The binder covers an exposed β-strand on an acylphosphatase from Planctomycetia. Its own fourth strand lies alongside, joined by backbone hydrogen bonds and flanked by salt bridges.

Target sequence: MANSLQCRVVHFEGTVQGVGFRYTTRGIAEDFSVAGFVRNLRDGRVEVVVQGEPNEVERFLRAVEDRLGHYITAKSEDFVSPAADLTSFEIRC

Starting binder: DLEEFARTAFSEVYRGKDFTARVSPEPRKTGDGEEVLVYTINVNDGDRQRRLSITFPASEFKDDKSRQKVKRKLVRAAKRLAKQ

A model of the two together, with the target as the first chain:
């Protein structure tokens, strides 16, 4: 029954860079009430920071994995404190 | 078996910590039709809730040598998660 925000820092491993992962993730985010960003890391992982109502965040991440799961071999998630300055979902460099 | 492999890997990394881990091997097919198993491990170690999901080809569970490789990958991933 919570109006509380959930924030997750998610790292995807696999063949996740160079395959349109970031653009696809941003496109998916347009269908959900979430804020945050997606970026490539120098070690080859993709980082998604996503914030929103817990059910929205879970549904968003499930949609990402449904669409892009064939590229993903591992995922880690850290549940962190919400950030005050996340207002939309964007790609960062 | 498959759950035991994952729990053993996490126990080696989170030794001595009070933690709860739930392991769910979920079969899936890749875009190329390959069968894989997705292990999801939820860990709550006091102040932090963390989740690790790792995908393995189902063929990696055919024999003991392949299973040991899976265990080593799980231990490595768990160590990486614990250090973040």
């Amino acid at each position: 029954m919570a109006n509380s925000l959930q924030c997750r820092v998610v790292h995807f491993e696999g063949t996740v860079q160079g395959v349109g992962f970031r653009y696809t993730t941003r496109g998916i985010a347009e269908d959900f009430s979430v804020a945050g960003f997606v970026r490539n890391l120098r070690d080859g992982r993709v980082e998604v920071v996503v914030q929103g109502e817990p059910n929205e965040v879970e549904r968003f991440l499930r949609a990402v994995e449904d669409r892009l799961g064939h590229y993903i071999t591992a995922k880690s998630e850290d549940f962190v404190s919400p950030a005050a300055d996340l207002t939309s979902f964007e790609i960062r460099c | 078996d498959l759950e035991e492999f994952a729990r053993t890997a996490f126990s080696e990394v989170y030794r001595g910590k009070d933690f709860t881990a739930r392991v769910s091997p979920e079969p899936r097919k890749t875009g190329d039709g390959e069968e894989v198993l997705v292990y999801t491990i939820n860990v709550n170690d006091g102040d932090r809730q963390r989740r690790l999901s790792i995908t393995f080809p189902a063929s990696e569970f055919k024999d003991d040598k392949s299973r040991q490789k899976v265990k080593r990958k799980l231990v490595r991933a768990a160590k990486r998660l614990a250090k973040q």

All structures and outcomes here are computed predictions, untested by experiment. Each round alters the template, the best design so far, and substitutions carry forward only when they improve on it.

The first round puts leucine in place of Ile54 and serine in place of Thr55, which rest against target Ala74 and Thr73 respectively. For this binder, the pair is predicted to help binding. Leu54 still meets Ala74, while Ser55 keeps the backbone bond to Thr73 but gives up the packing. These contacts do not explain the gain. Both substitutions enter the template.

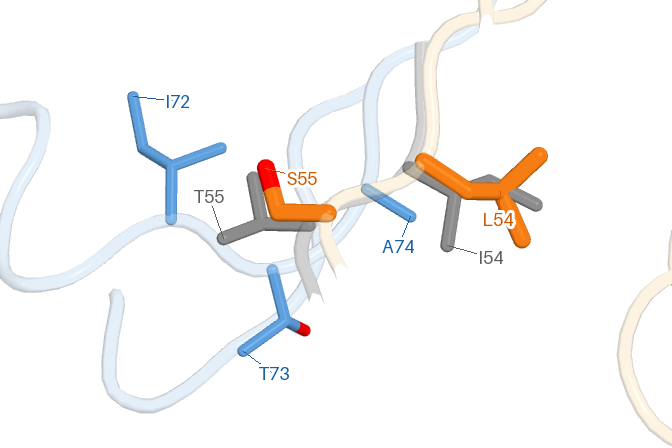
Leucine for Ile54 and serine for Thr55 beside target Thr73 and Ala74, with old side chains gray, new ones orange and target residues blue. In every panel, a dashed line is a polar contact in that particular model; a bond that most other predictions lack is treated as absent in the text.

Next comes leucine in place of Thr30, a second-strand residue with no lasting target contact. When it is introduced, predicted binding improves. Leu30 lies against target Gly69 and His70, probably extending the interface with nonpolar surface. Elsewhere, binder Arg51 gains a salt bridge to target Glu58, while binder Arg50 loses one to Asp78. The leucine is kept.

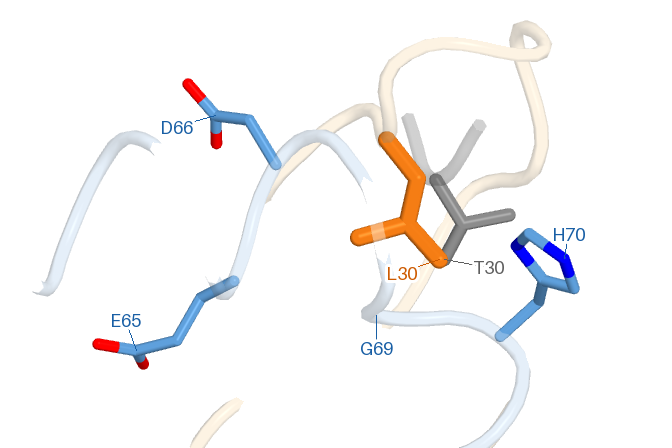
Leucine for Thr30 near target Gly69 and His70, with the old binder overlaid on the new pose.

Arginine in place of Gln49 and glutamine in place of Arg50 alter fourth-strand residues that touch target Phe79 and Asp78 respectively. Afterward, the binder is expected to bind as before. Arg49 preserves the packing and backbone bond with Phe79, and Gln50 hydrogen-bonds to Asp78, apparently an even exchange.

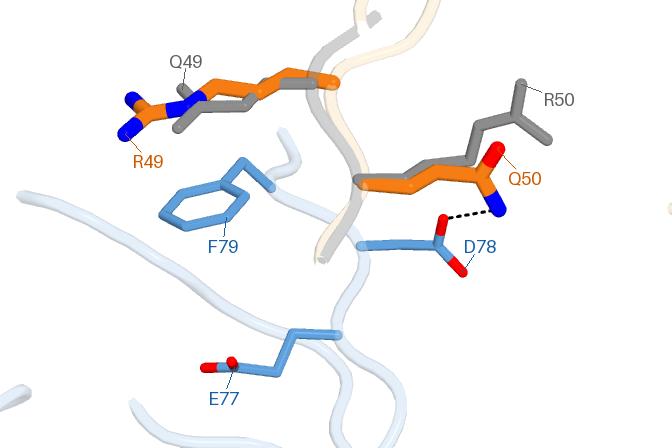
Arginine for Gln49 and glutamine for Arg50 beside target Asp78 and Phe79.

Lysine goes in place of Arg80, which reaches from the binder's third helix to pair with target Glu13. Once it is in the sequence, computed affinity is about the same. Lysine forms the salt bridge too, suggesting that either positive group serves.

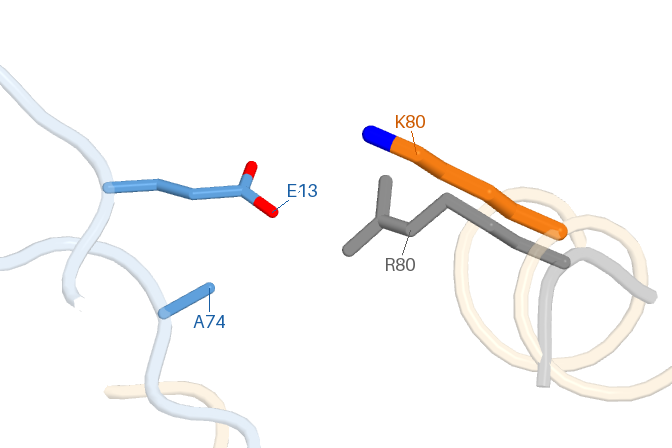
Lysine for Arg80 near target Glu13 and Ala74.

Serine in place of Leu54 changes a residue that now only grazes target Thr73 and Ala74. The substitution is predicted to hinder binding. Serine grazes the same pair, but binder Arg28 loses its salt bridge to target Glu65, and binder Leu30 its contact with Gly69. A larger hydrophobic residue here may hold the binding face in shape.

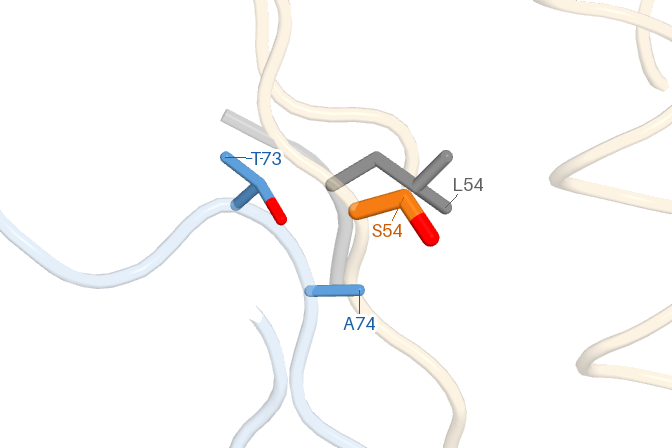
Serine for Leu54 opposite target Thr73 and Ala74.

Threonine in place of Ser24, in a loop, comes with arginine in place of Val36, on the third strand. Neither original residue steadily touches the target. With both introduced, modelled binding holds steady. Arg36 merely brushes target Gly69 and Ile72, and Thr24 remains out of contact.

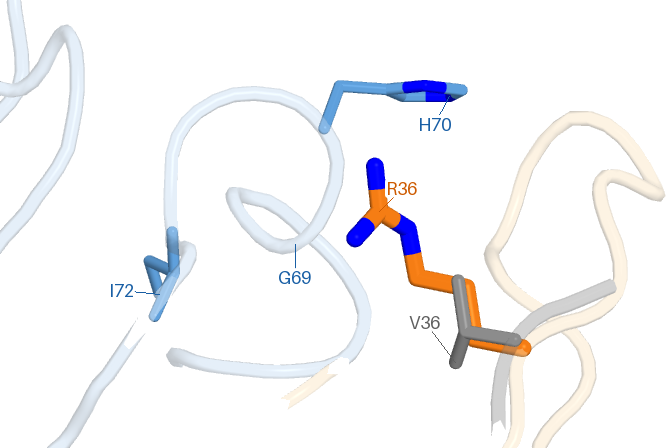
Arginine for Val36 near target Gly69, His70 and Ile72.

Aspartate goes in place of Gly31, a loop residue whose backbone bonds to that of target Asp66. After this change, the binder is expected to bind tighter. Asp31 keeps that bond, fits against target Asp66 and Arg67, and forms a salt bridge with the arginine. These additions plausibly outweigh repulsion from Asp66, and the aspartate joins the template.

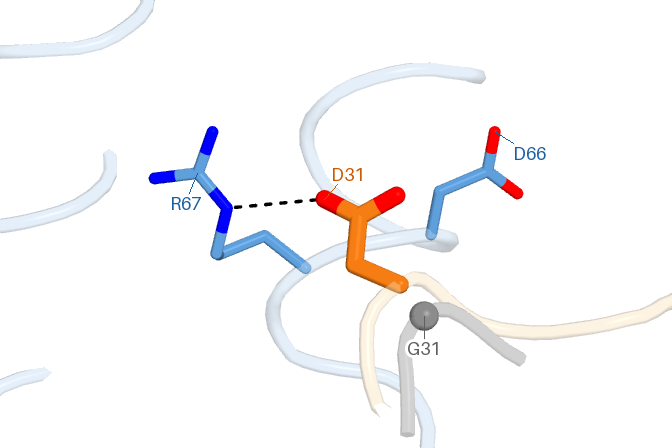
Aspartate for Gly31 beside target Asp66 and Arg67.

Leucine is tried in place of Arg51, which pairs with target Glu58, lies against Glu77 and Phe79, and sits near the like charge of Arg8. Predicted affinity is essentially unchanged. Leucine retains the packing and the backbone bond to Glu77, so losing an attraction may be offset by losing a repulsion.

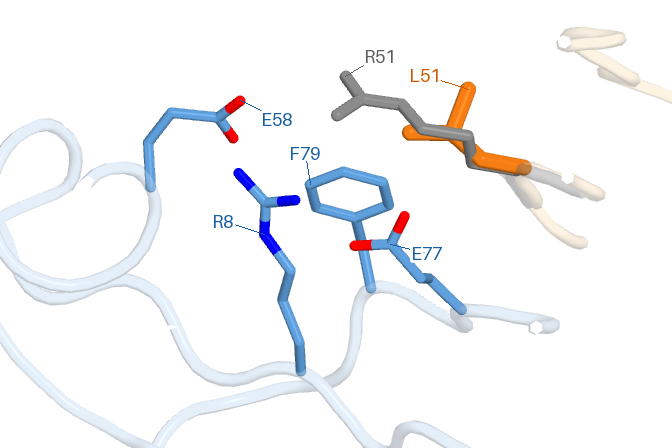
Leucine for Arg51 among target Arg8, Glu58, Glu77 and Phe79.

Arginine in place of Gln49, the neighbor of target Phe79, now appears alone. In the model it is binding-neutral. The backbone bond and packing persist, as might be expected of two long, flexible side chains.

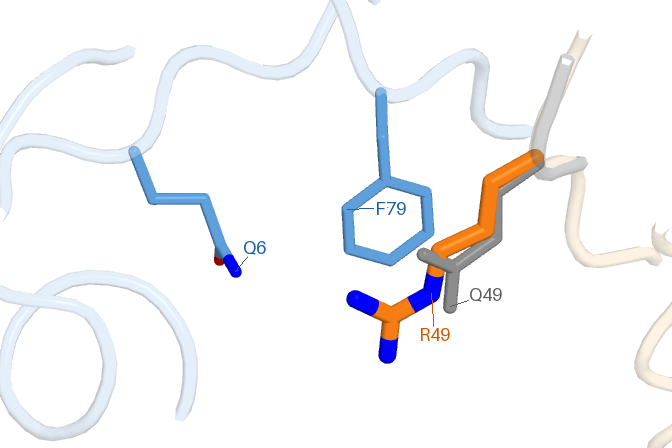
Arginine for Gln49 near target Gln6 and Phe79.

The next round combines arginine in place of Gln49, again beside target Phe79, with asparagine in place of Asp32 and phenylalanine in place of Leu81. The loop aspartate skims target His70, and the helical leucine skims Ser76. When all three are introduced, predicted binding improves. Phe81 settles against Ser76, while the other two positions keep their contacts. The larger ring may fill a gap, and Arg49 alone is neutral, but no single substitution can be credited. All three are kept.

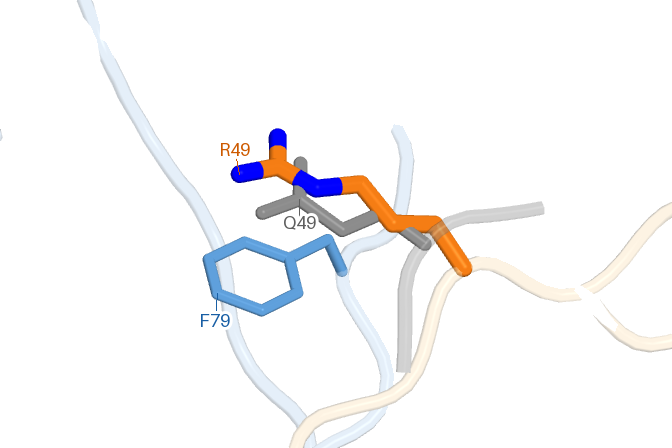
Arginine for Gln49 beside target Phe79.

Phenylalanine goes in place of Arg50, which in this template forms a salt bridge with target Asp78. The binder is then expected to bind more loosely. The ring touches Asp78 but cannot complement its charge, a likely reason for the decline.

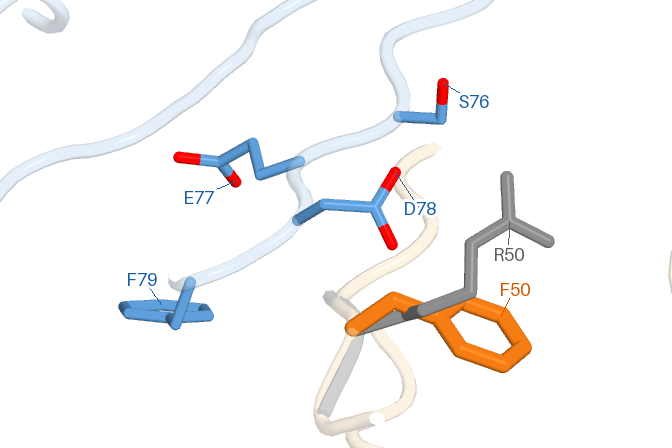
Phenylalanine for Arg50 along target Ser76 to Phe79.

Leucine in place of Phe5, in the first helix, accompanies phenylalanine in place of Tyr39, on the third strand. Neither site has a stable target contact. Once both are in the sequence, computed affinity is higher. The new residues also stay clear of the target, yet binder Asn32 closes onto target His70 and binder Ser55 loses its backbone bond to Thr73. Internal repacking is possible, though the contacts leave the cause unsettled. Both carry forward.

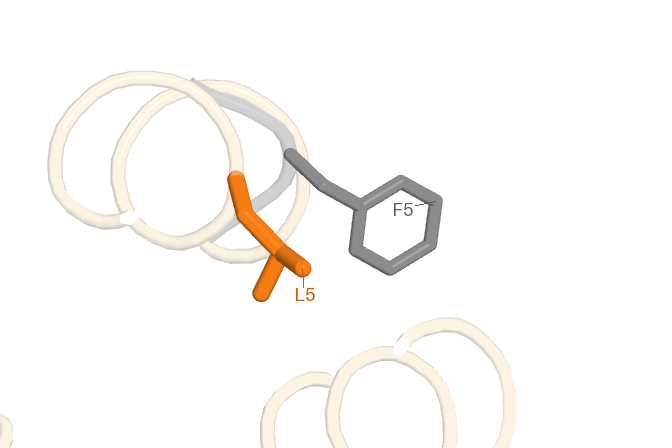
Leucine for Phe5, with no target residue near enough to show.

Tryptophan is put in place of Ser53, which touches target Lys75 and bonds to its backbone. For this binder, the change is predicted to be neutral. Tryptophan keeps those contacts, spreads over target Glu65 and Ile72, and hydrogen-bonds to Glu65. Binder Arg51, however, loses a salt bridge to target Glu77, which may cancel any benefit.

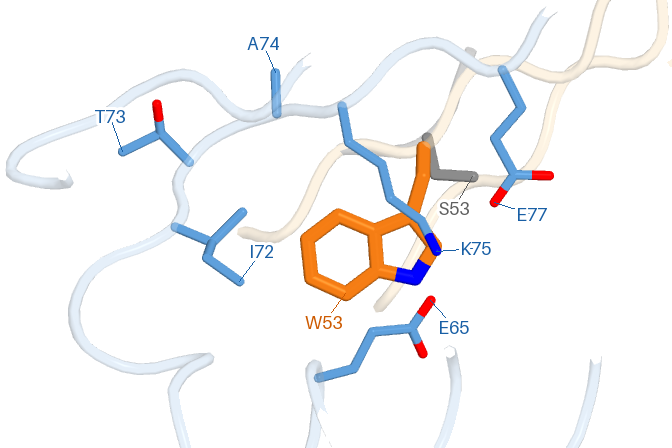
Tryptophan for Ser53 among target Glu65, Ile72, Lys75 and Glu77.

Alanine goes in place of both Gly16, in a loop, and Lys65, in the binder's third helix, neither of which engages the target. With the pair introduced, modelled binding holds steady. The alanines likewise make no lasting contact.

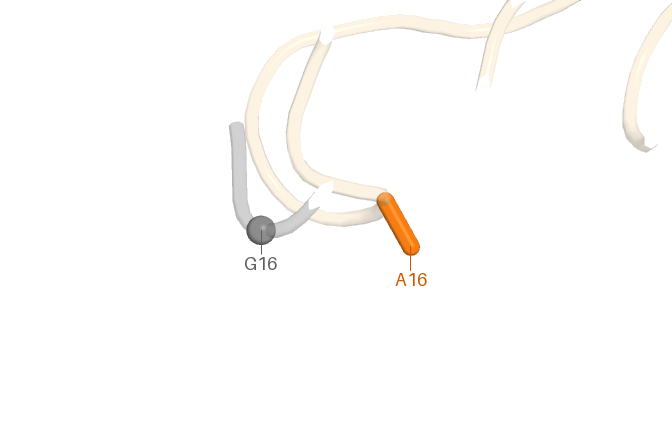
Alanine for Gly16, with the old binder overlaid on the new pose and no target residue in range.

Tryptophan in place of Arg28 comes with glutamate in place of Leu52. The arginine pairs with target Glu65 and leans on Arg62 despite their like charges, and the leucine lightly touches target Ala74 to Ser76. After both changes, the binder is expected to bind more loosely. Trp28 covers Arg62, Glu65 and Asp66 and hydrogen-bonds to Asp66, but the salt bridge is gone, and Glu52 only skims Lys75 and Ser76. Either substitution could be responsible.

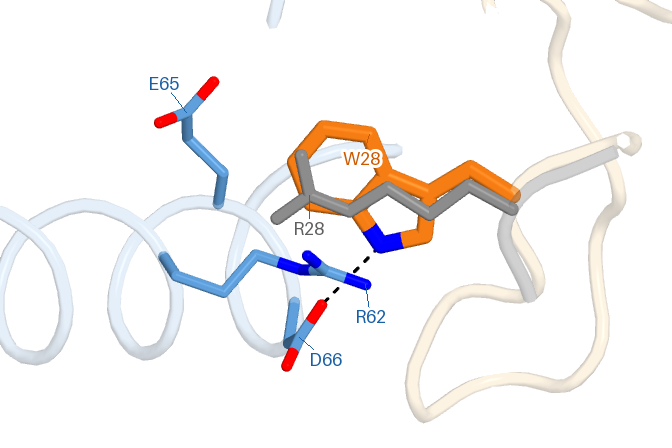
Tryptophan for Arg28 against target Arg62, Glu65 and Asp66.

Lysine is tried in place of Ser53, the backbone partner of target Lys75. Once it is in the sequence, predicted affinity is much lower. Lys53 keeps the backbone bond and gains a salt bridge to target Glu65, but brings its charge close to Lys75. Since bulky tryptophan is tolerated, repulsion is a likelier cause than size.

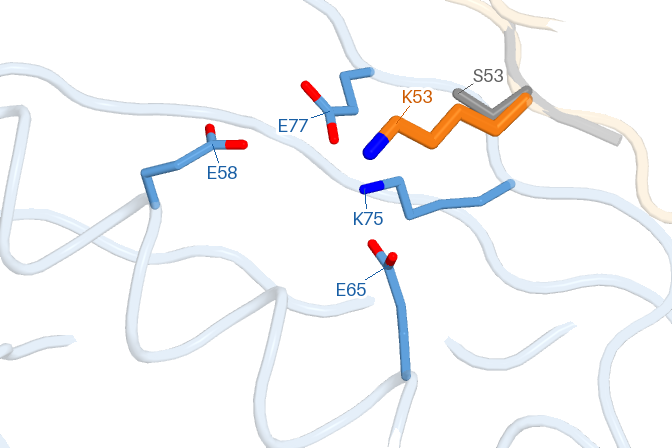
Lysine for Ser53 among target Glu58, Glu65, Lys75 and Glu77.

Glutamate in place of Leu52 returns, with serine in place of Gln84. The leucine brushes the target strand, and the terminal glutamine brushes target Glu13, Arg45 and Ser76. Together they are predicted to hinder binding severely. Glu52 makes only marginal contact, Ser84 has no steady partner, and binder Asn32 no longer packs against target His70. Glu52 is common to two weakened designs, which casts suspicion on charge at this hydrophobic position, although it is never tested alone.

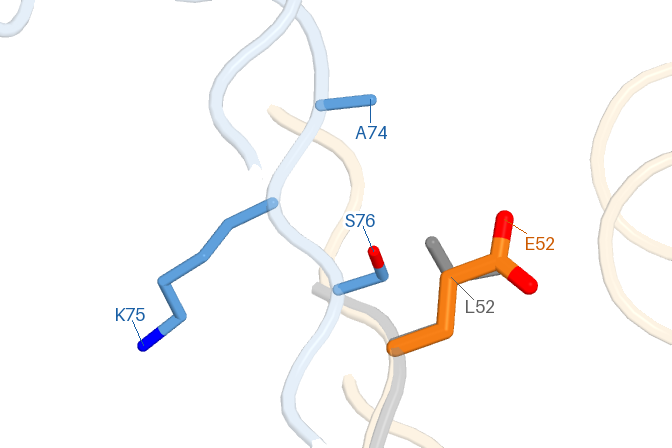
Glutamate for Leu52 opposite target Ala74, Lys75 and Ser76.

The best design is the template left by the twelfth round, carrying Leu5, Leu30, Asp31, Asn32, Phe39, Arg49, Leu54, Ser55 and Phe81. It is predicted to bind far better than the starting binder, with a confidently modelled interface.

Final binder: DLEELARTAFSEVYRGKDFTARVSPEPRKLDNGEEVLVFTINVNDGDRRRRLSLSFPASEFKDDKSRQKVKRKLVRAAKRFAKQ

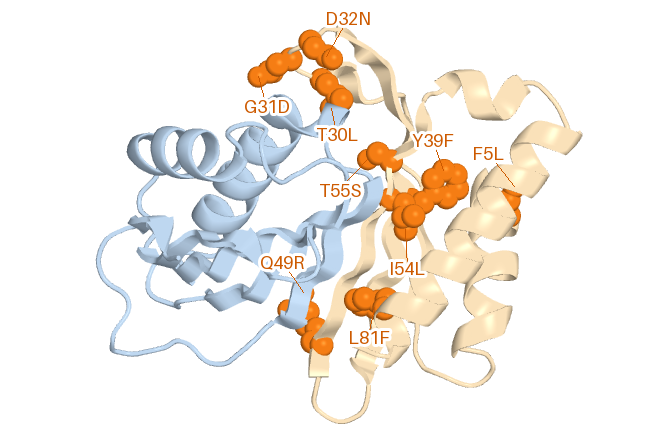
The final complex, with the target pale blue, the binder pale orange and side chains that differ from the start as orange spheres.

The predictions favor a binder that pairs its backbone at positions 49, 51 and 53 with target Phe79, Glu77 and Lys75. Side chains there have some latitude: glutamine or arginine at 49, arginine or leucine at 51, and serine or tryptophan at 53. They also favor reaching the target's neighboring helical surface, with leucine at 30 against Gly69 and His70 and aspartate at 31 against Arg67. Positive binder residues at 28, 50 and 80 complement target Glu65, Asp78 and Glu13. Position 54 suits a hydrophobic side chain, as 52 probably does, while Phe81 and the substitutions at 5 and 39 have support only in combination.

The predictions disfavor lysine at 53, serine at 54, phenylalanine in place of Arg50 and, less certainly, glutamate at 52. An added contact appears to pay only when it suits the surrounding charges and preserves enough of the interface already there.